# Shaping an antibody against the small subunit of exodeoxyribonuclease 7

Our target was the exodeoxyribonuclease 7 small subunit from Chloroflexota: MSETPIETLSYEQALQELEAVVRQLEGELGNLDASVNLYARGQQLAAHCAQLLAQAEQRVQQLGPDGSLNPLS

Our starting binder was this antibody Fv: VH: QVQLVQSGAEVKKPGASVKVSCKASGYDFNYDFIHWVRQAPGQGLEWMGRIVPVFGLPKYAPRLQDRVTMTRDTSTSTVYMELSSLRSEDTAVYYCARFRGSDENAYWGQGTTVTVSS VL: DVVMTQSPLSLPVTLGQPASISCKSSQSLVSSNGNNLLHWFQQRPGQSPRRLIYKASNRSSGVPDRFSGSGSGTDFTLKISRVEAEDVGVYYCMQVLQSPYTFGQGTRLEIK

Predicted starting complex, target first:
């Protein structure tokens, strides 16, 4: 059983796990309770991916014309 | 009442792009899969890909992946399919569909005719 | 890609008689859970497709009991016990085991 907190996953790791959740959902599990848990985990993984992308985008926006980085706000 | 309502017919020139919308109502849009399937005149069905709206996560048929983009807007319960670099062989009726395999019903949009002609 | 092959491609049937449509896949459609991930769709003239059977043998809601699905692995069959005029259309099998999802070529059912 995975004990790794989602917030510690890299973008690539979180995306890989999210894709695994989607494949399980596509398999038509037929169990509503199992589907709810998979959707909940998928939402957490997707939110984490979105947060990591937003943080990366903010760093790029702070890149100065000479290649220097501005402090993150 | 579950409905999938698609945008209207389009006529395009080769090389252009088309964006078809599919608005869902009557169920929780976030907890399903929306598939796109097309049908050329007199031909069978071709699966183009699907999107999972809650995650915003698409999967495309490899034959189309360089030209297709699927997105969603959860605030309007709408999914979009955009096909770029259109060719005459892209002339087809484009359907959105909900058919995850449980004892729940499958639902299809009414179809959107896209005609690509020079 | 999983190739889905239907036979026959054209099926003329007398009203009230049975009809049978075969669908074969190029590989097993059995999932890790033991489900056959094969659906059957009906497309009446001028209409959107409609799912008849899911997971090889389960009738979708609102589908008459004269429709039945059977088979497993690579060989699947759709049967109509007594064909009615409203059954005219094209029937497709579809595998949903692996991407890209693929359809059979379609079987056109017509009344003699």
């Amino acid at each position: 059983m995975s004990e790794t907190p989602i917030e510690t996953l890299s973008y690539e790791q979180a995306l890989q796990e999210l894709e695994a959740v989607v494949r399980q959902l596509e398999g038509e599990l037929g169990n509503l309770d199992a589907s709810v848990n998979l959707y909940a985990r998928g939402q957490q993984l997707a939110a984490h991916c979105a947060q990591l992308l937003a943080q990366a985008e903010q760093r790029v926006q702070q890149l100065g014309p000479d290649g220097s980085l501005n402090p993150l706000s | 009442q579950v409905q999938l309502v698609q945008s209207g017919a389009e006529v395009k020139k080769p090389g252009a792009s088309v964006k078809v919308s599919c608005k869902a109502s009557g169920y929780d849009f976030n907890y399903d899969f929306i598939h796109w399937v097309r049908q050329a005149p007199g031909q069978g069905l071709e699966w183009m890909g699907r999107i999972v709206p809650v995650f915003g996560l698409p999967k495309y048929a490899p034959r189309l992946q360089d030209r297709v983009t699927m997105t969603r807007d959860t605030s309007t319960s709408t999914v979009y399919m955009e096909l770029s670099s259109l060719r005459s062989e892209d002339t087809a009726v484009y359907y959105c569909a909900r058919f995850r395999g449980s004892d729940e019903n499958a639902y299809w949009g009414q179809g959107t005719t896209v005609t690509v002609s020079s | 890609d999983v190739v889905m092959t239907q036979s026959p491609l054209s099926l003329p049937v007398t009203l009230g008689q049975p009809a049978s449509i075969s669908c074969k896949s190029s590989q097993s459609l059995v999932s890790s859970n033991g489900n056959n991930l094969l659906h059957w769709f009906q497309q009446r003239p001028g209409q959107s497709p409609r799912r008849l059977i899911y997971k090889a043998s389960n009738r979708s809601s609102g589908v008459p009991d004269r429709f039945s699905g059977s088979g497993s692995g690579t060989d699947f069959t759709l049967k109509i016990s007594r064909v009615e005029a409203e059954d005219v259309g094209v029937y497709y099998c579809m595998q949903v085991l692996q991407s890209p999802y693929t359809f059979g070529q379609g079987t056109r059912l017509e009344i003699k």

H: and L: mark heavy- and light-chain residues, numbered sequentially along each chain; unprefixed residues belong to the target. All structures and binding effects were computed, and none was measured.

The site was largely helical. H:Phe33, H:Val52, H:Phe55 and H:Leu57 covered a hydrophobic patch around Leu18, Val22 and Leu25. Nearby, Tyr39 hydrogen-bonded to the heavy chain, while acidic Glu26 engaged H:Arg50 and L:Tyr101. Each design was built on the current lead, initially this Fv, and compared with it.

## H:F33M + H:F55Y

H:Phe33 lay against Val22, Leu25 and Glu26, and H:Phe55 nestled among Leu18, Val22, Leu25, Tyr39 and Gly42. Replacing both was predicted to be harmful. No reliable binding arrangement emerged, so contacts could not explain the loss.

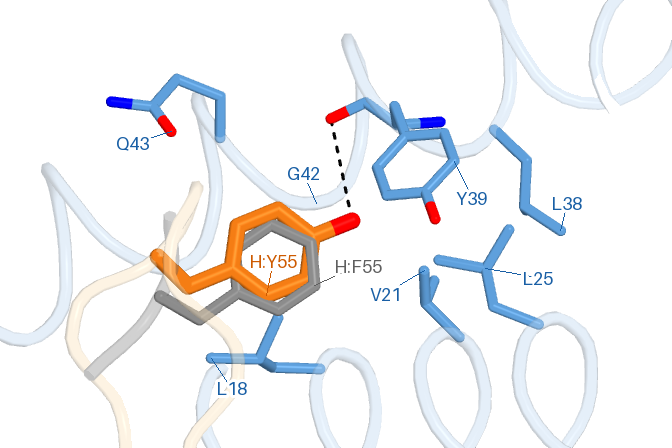
H:F55Y is shown near Leu18, Leu25 and Tyr39, with the old side chain gray, the new one orange and target residues blue. In every panel, a dashed line is a polar contact in that particular model; the text goes by what most predictions agree on, which may be fewer bonds.

## H:L57Y + H:G101N

H:Leu57 touched Leu18 and Glu19, whereas H:Gly101 had no stable partner. Predicted affinity rose, and this design became the current lead.

H:Tyr57 extended to Leu15 and Val22 and hydrogen-bonded to Glu19. H:Asn101 settled against Glu26, bonding backbone to backbone. Elsewhere, H:Arg50 gained a salt bridge to Glu19, and L:Asn35 a hydrogen bond to Glu28. Wider coverage of the helix or a firmer hold on its end could explain the gain.

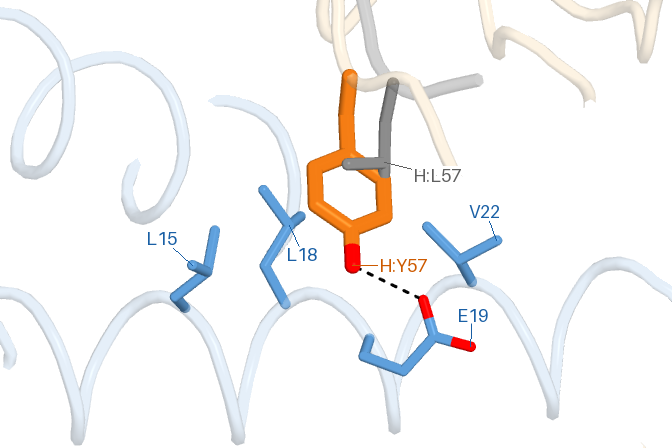
H:L57Y is shown with Leu15, Leu18, Glu19 and Val22.

## H:Y31R + H:D32S + H:P53V + H:V54A

H:Tyr31 met Tyr39 through packing and a backbone hydrogen bond, and H:Val54 touched Tyr39 and Gln43. The other two residues made no lasting contact. The set was expected to enhance affinity and was carried forward.

H:Arg31 preserved both Tyr39 interactions, while H:Ala54 added a backbone hydrogen bond to Gln43, perhaps because a smaller side chain allowed a closer approach. H:Arg50 lost both salt bridges, but H:Lys59 picked up Glu19, H:Phe55 reached Val21, and H:Arg100 bonded to the Leu25 backbone.

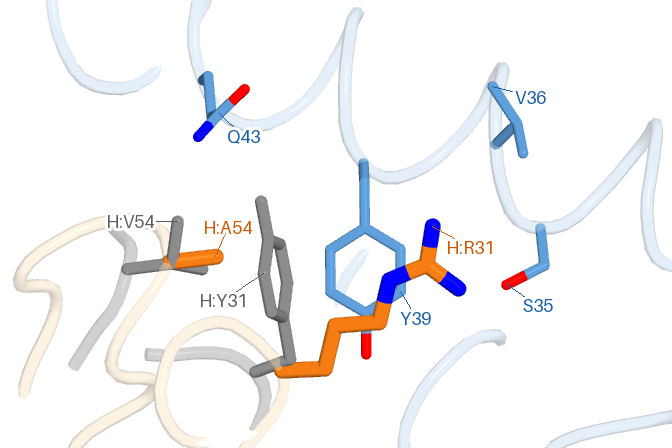
H:Y31R + H:V54A appear beside Ser35, Val36, Tyr39 and Gln43.

## H:N101D + L:Y101T

Both outgoing residues hydrogen-bonded to Glu26. Predicted affinity fell sharply. H:Asp101 only grazed the target, L:Thr101 had no stable contact, and H:Arg31 lost its bond to Tyr39. Putting a carboxylate near Glu26 while shortening one of its partners probably loosened this region.

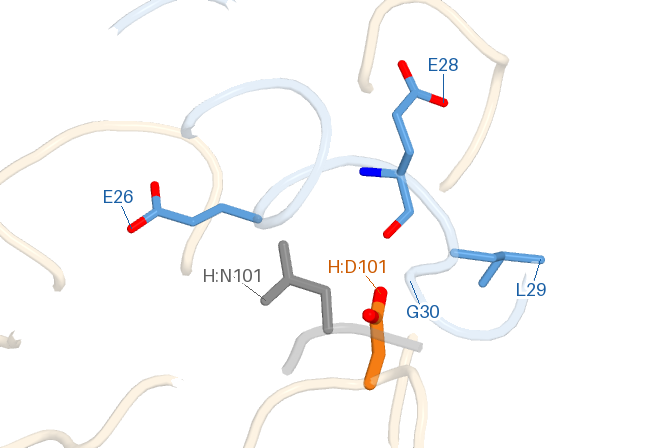
H:N101D is shown near Glu26, Glu28 and Leu29, with the old binder laid onto the new pose.

## H:S102G + H:E104P + L:S31D + L:Y101R

H:Ser102 hydrogen-bonded to the Gly27 backbone and L:Tyr101 to Glu26; H:Glu104 and L:Ser31 lacked stable partners. These substitutions were predicted to be helpful, and all four entered the current lead.

L:Arg101 formed a salt bridge with Glu26, H:Gly102 bonded to that residue's backbone, and H:Arg100 gained a bond to the Gly27 backbone. Charge pairing and glycine's conformational freedom were plausible contributors, though neither was tested alone.

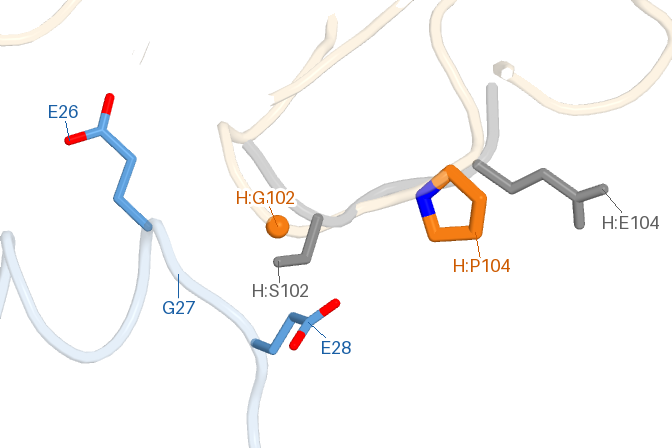
H:S102G + H:E104P are drawn with Glu26, Gly27 and Glu28.

## H:D28N + L:N35D

By now, neither residue held the target steadily. The pair was predicted to be harmless but brought no gain, so the current lead stayed. The replacements found no partners either, which likely explained the indifference.

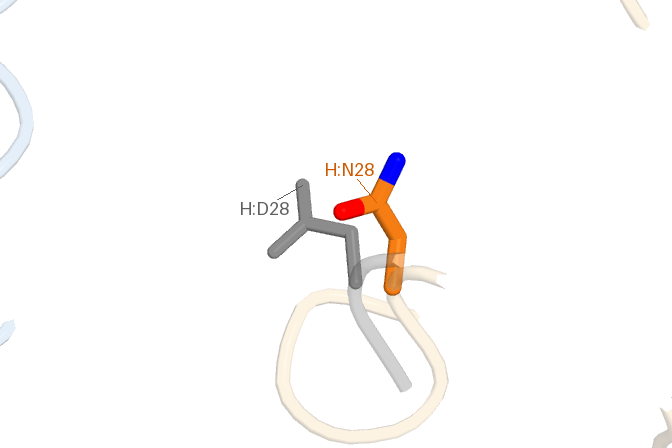
H:D28N is shown with no target residue close enough to draw.

## H:Y57A + H:K59R + H:G102Y + L:R101Y

H:Tyr57 covered the helix from Leu15 to Val22, H:Lys59 paired with Glu19, and H:Gly102 and L:Arg101 held Glu26. This design was expected to reduce affinity.

H:Arg59 kept its salt bridge, and H:Tyr102 added contacts from Glu26 to Glu28 and with Asn31. However, H:Ala57 and L:Tyr101 scarcely reached the target, and H:Asn101 let go of Glu26. The added contacts apparently could not repay those losses.

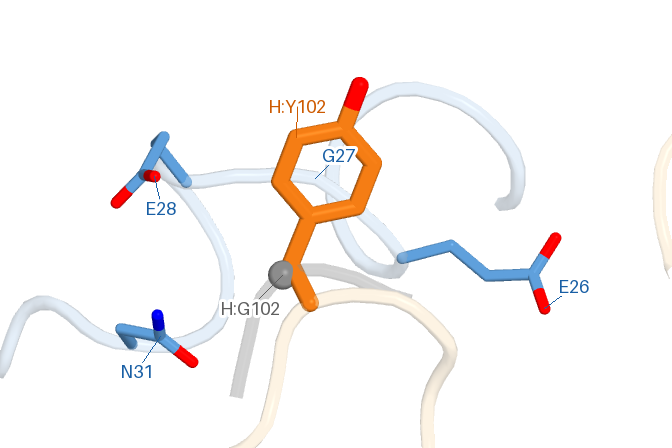
H:G102Y appears with Glu26, Gly27, Glu28 and Asn31.

## H:N30T + H:Y57L + L:N35D + L:S99F

Of these residues, only H:Tyr57 was well engaged, around Glu19; H:Asn30 merely brushed Gln43. Predicted affinity held about level, and the design was not adopted.

H:Leu57 touched only Leu18, H:Lys59 lost its salt bridge, and the other replacements made no stable contact. The contacts did not explain this tolerance, which cautions against crediting tyrosine alone for the earlier gain.

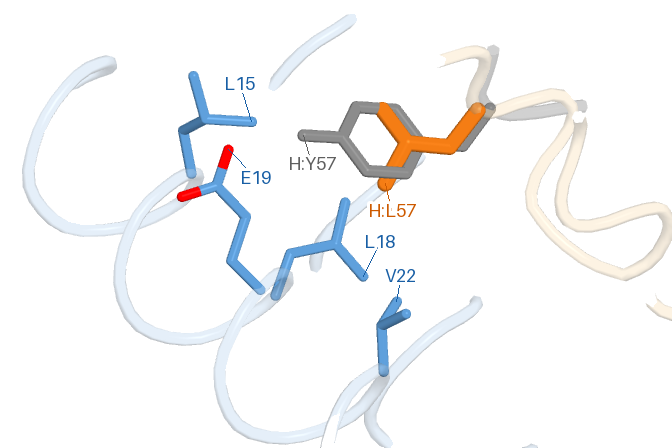
H:Y57L is drawn beside Leu15, Leu18, Glu19 and Val22.

## H:F55Y + H:Y57W

H:Phe55 sat in the hydrophobic patch, with H:Tyr57 alongside, bonded to Glu19. Enlarging both was predicted to be harmful.

H:Tyr55 bonded to the Tyr39 backbone and reached Ala46, but no longer packed against Val21 or Tyr39. H:Trp57 kept its neighbors without the Glu19 hydrogen bond. Burying a hydroxyl in this greasy spot may have cost more than its bond returned.

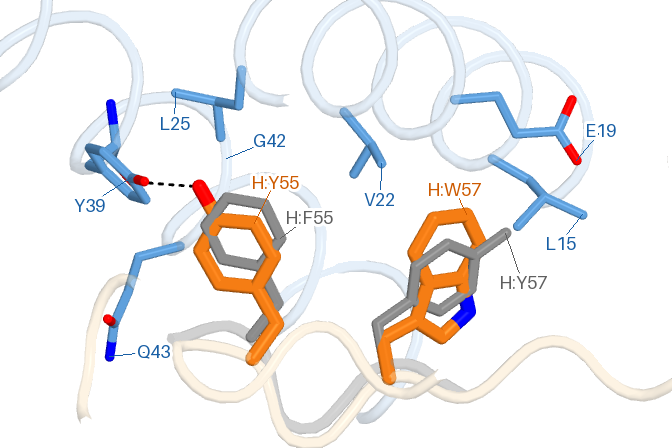
H:F55Y + H:Y57W are shown among Leu15, Glu19, Val22, Leu25 and Tyr39.

## H:R31S + H:R50Q + H:Y57F + H:R100K

H:Arg31 rested on Tyr39, H:Arg50 skimmed Val22, H:Tyr57 bonded to Glu19, and H:Arg100 gripped the backbone of Leu25, Glu26 and Gly27. Together, the substitutions were expected to reduce affinity greatly.

H:Lys100 bonded to Tyr39 instead, H:Ser31 lost its packing, H:Phe57 lacked the Glu19 bond, and H:Gln50 remained peripheral. Arginine's branched tip can donate to several carbonyls at a helix end, a role lysine probably filled poorly.

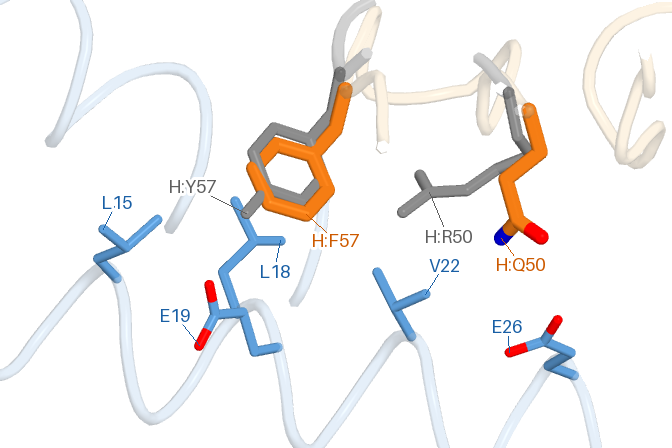
H:Y57F + H:R50Q appear near Leu15, Glu19, Val22 and Glu26.

## H:N30T + H:R31M + H:F33Y + H:A54H

H:Asn30, H:Arg31 and H:Ala54 lined the region around Tyr39 and Gln43, while H:Phe33 covered Val22, Leu25 and Glu26. Here predicted affinity fell steeply.

H:Thr30 had no partner, H:Met31 retained the Tyr39 interactions, and H:Tyr33 even added hydrogen bonds to the target backbone. H:His54, though, lost the bond to Gln43. Crowding there, or the cost of burying the new hydroxyl, might have been responsible, but the contacts hardly explained so large a drop.

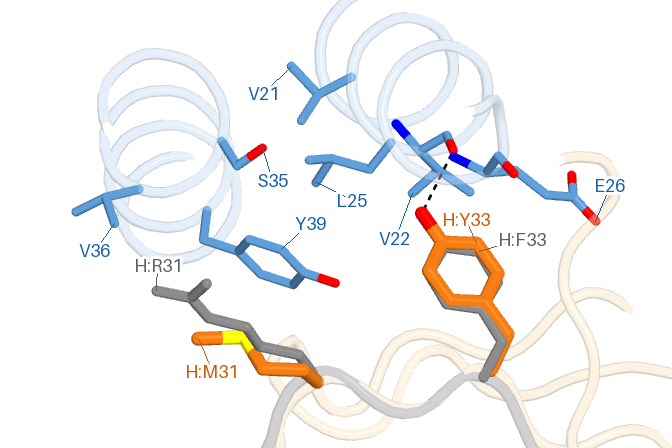
H:F33Y + H:R31M are drawn with Val22, Leu25, Glu26 and Tyr39.

## H:R31I + H:A54P + H:N101L + H:N105D

H:Arg31, H:Ala54 and H:Asn101 used their backbones to bond with Tyr39, Gln43 and Glu26, respectively; H:Asn105 had no stable contact. The combination was predicted to be harmful.

H:Ile31 and H:Leu101 kept their predecessors' contacts. H:Pro54 lost the Gln43 bond, plausibly because proline has no amide hydrogen, and H:Arg100 released the backbone of Leu25 and Gly27.

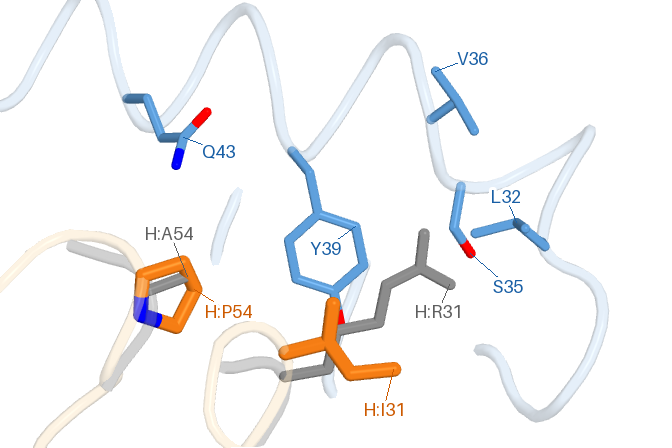
H:R31I + H:A54P are shown beside Leu32, Val36, Tyr39 and Gln43.

## H:F33E + H:V52L + H:G102I + L:K55H

H:Phe33 and H:Val52 shared Val22, H:Gly102 bonded to Glu26, and L:Lys55 formed a salt bridge with Glu28. A large fall in predicted affinity followed. The complex could not be modelled with confidence, so placing a charge against the hydrophobic patch and crowding the loop remained only possible causes.

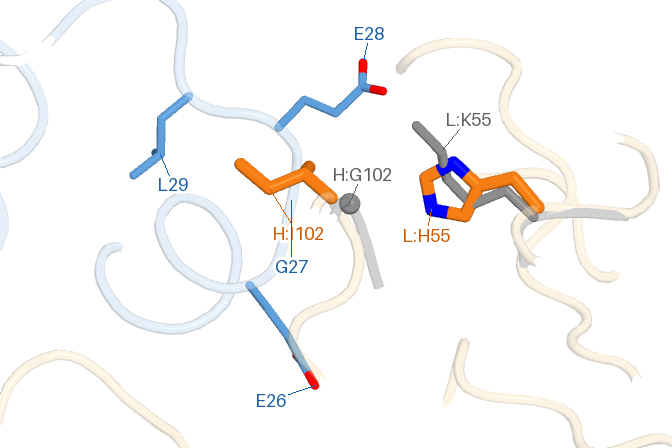
H:G102I + L:K55H appear near Glu26, Gly27 and Glu28, with the variant laid onto the earlier design's pose.

## H:R50P + H:Y57V + H:R100K + H:N101F

H:Arg50 grazed Val22, H:Tyr57 lay along the helix, and H:Arg100 and H:Asn101 clasped Glu26. Replacing them was predicted to be very harmful. Again, no dependable pose emerged. Losing H:Arg100 or distorting a strand with proline could have contributed.

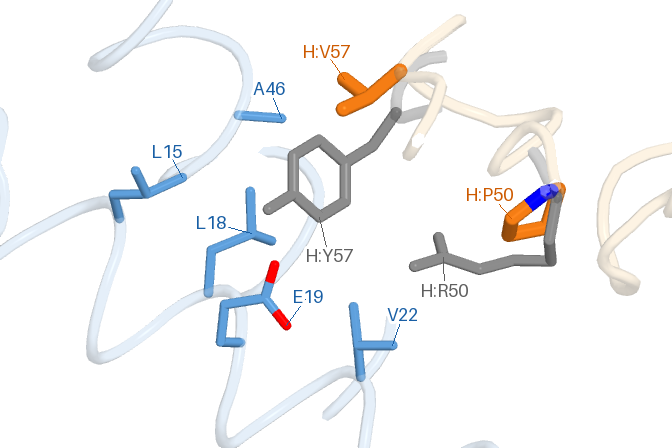
H:Y57V + H:R50P are shown near Leu18, Glu19 and Val22, with the variant laid onto the earlier design's pose.

## H:R31V + H:Y57F + H:G102T + L:R101N

H:Arg31 contacted Tyr39, H:Tyr57 bonded to Glu19, and H:Gly102 and L:Arg101 engaged Glu26. Predicted affinity fell.

H:Val31 and H:Phe57 preserved their packing, and H:Thr102 found contacts from Glu26 to Glu28. But the Glu19 hydrogen bond and Glu26 salt bridge vanished, H:Phe33 left Leu25, and H:Arg100 lost part of its grip. A weaker hold around Glu26 seemed a likely cause.

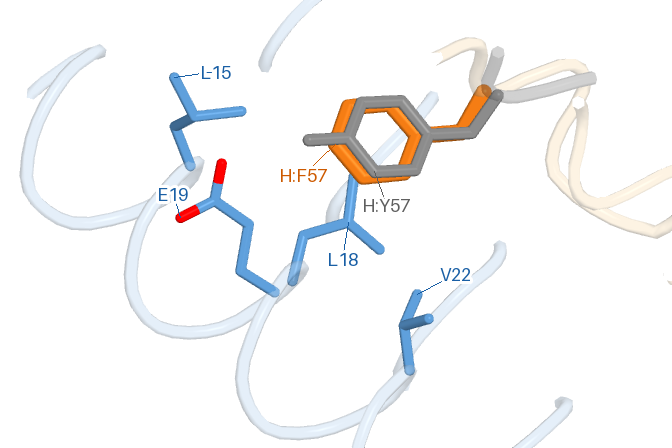
H:Y57F is drawn with Leu15, Leu18, Glu19 and Val22.

## H:F33I + H:R50T

H:Phe33 spanned Val22, Leu25 and Glu26, whereas H:Arg50 only skimmed Val22. This pair was expected to reduce affinity severely.

H:Ile33 missed Val22, H:Thr50 made no stable contact, and H:Tyr57 and H:Arg100 each gave up some contact. Isoleucine probably lacked the ring's reach, although H:Arg50 may also have mattered through its charge or by supporting nearby loops.

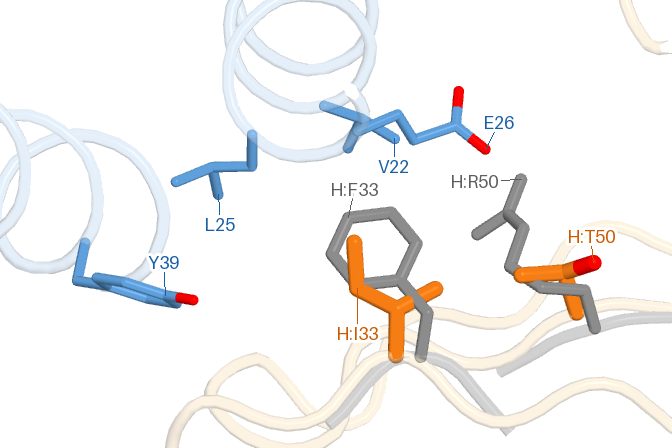
H:F33I + H:R50T appear with Val22, Leu25, Glu26 and Tyr39.

## The substitutions carried forward

The best design combined H:Y31R + H:D32S + H:P53V + H:V54A + H:L57Y + H:G101N + H:S102G + H:E104P + L:S31D + L:Y101R. Its predicted affinity was far above that of the starting Fv, and its interface was modelled with moderate confidence.

Its sequence was: VH: QVQLVQSGAEVKKPGASVKVSCKASGYDFNRSFIHWVRQAPGQGLEWMGRIVVAFGYPKYAPRLQDRVTMTRDTSTSTVYMELSSLRSEDTAVYYCARFRNGDPNAYWGQGTTVTVSS VL: DVVMTQSPLSLPVTLGQPASISCKSSQSLVDSNGNNLLHWFQQRPGQSPRRLIYKASNRSSGVPDRFSGSGSGTDFTLKISRVEAEDVGVYYCMQVLQSPRTFGQGTRLEIK

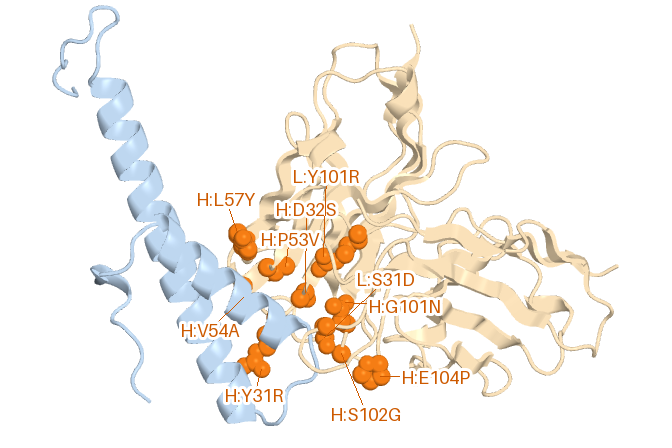
The whole final complex shows the target in pale blue and the binder in pale orange, with side chains that differ from the start as orange spheres.

## What this target wanted

The predictions favored phenylalanine at H:33 and H:55 over the hydrophobic patch, supported by H:Val52, and a small residue at H:54 with its backbone available to Gln43. Around Glu26, they favored H:Arg100, H:Asn101 and H:Gly102 holding the target backbone. Positive side chains answered the acidic rim: L:Arg101 for Glu26, L:Lys55 for Glu28 and H:Lys59 for Glu19.

Tyrosine at H:57 offered packing and a hydrogen bond, though leucine was tolerated in one combination. H:31 kept its backbone bond to Tyr39 with varied side chains.

The predictions disfavored designs that added polarity at H:33 or H:55, bulk or proline at H:54, acid at H:101 or bulk at H:102, as well as those that removed arginine from H:50, H:100 or L:101. Because substitutions always came in groups, each of these preferences remained an inference.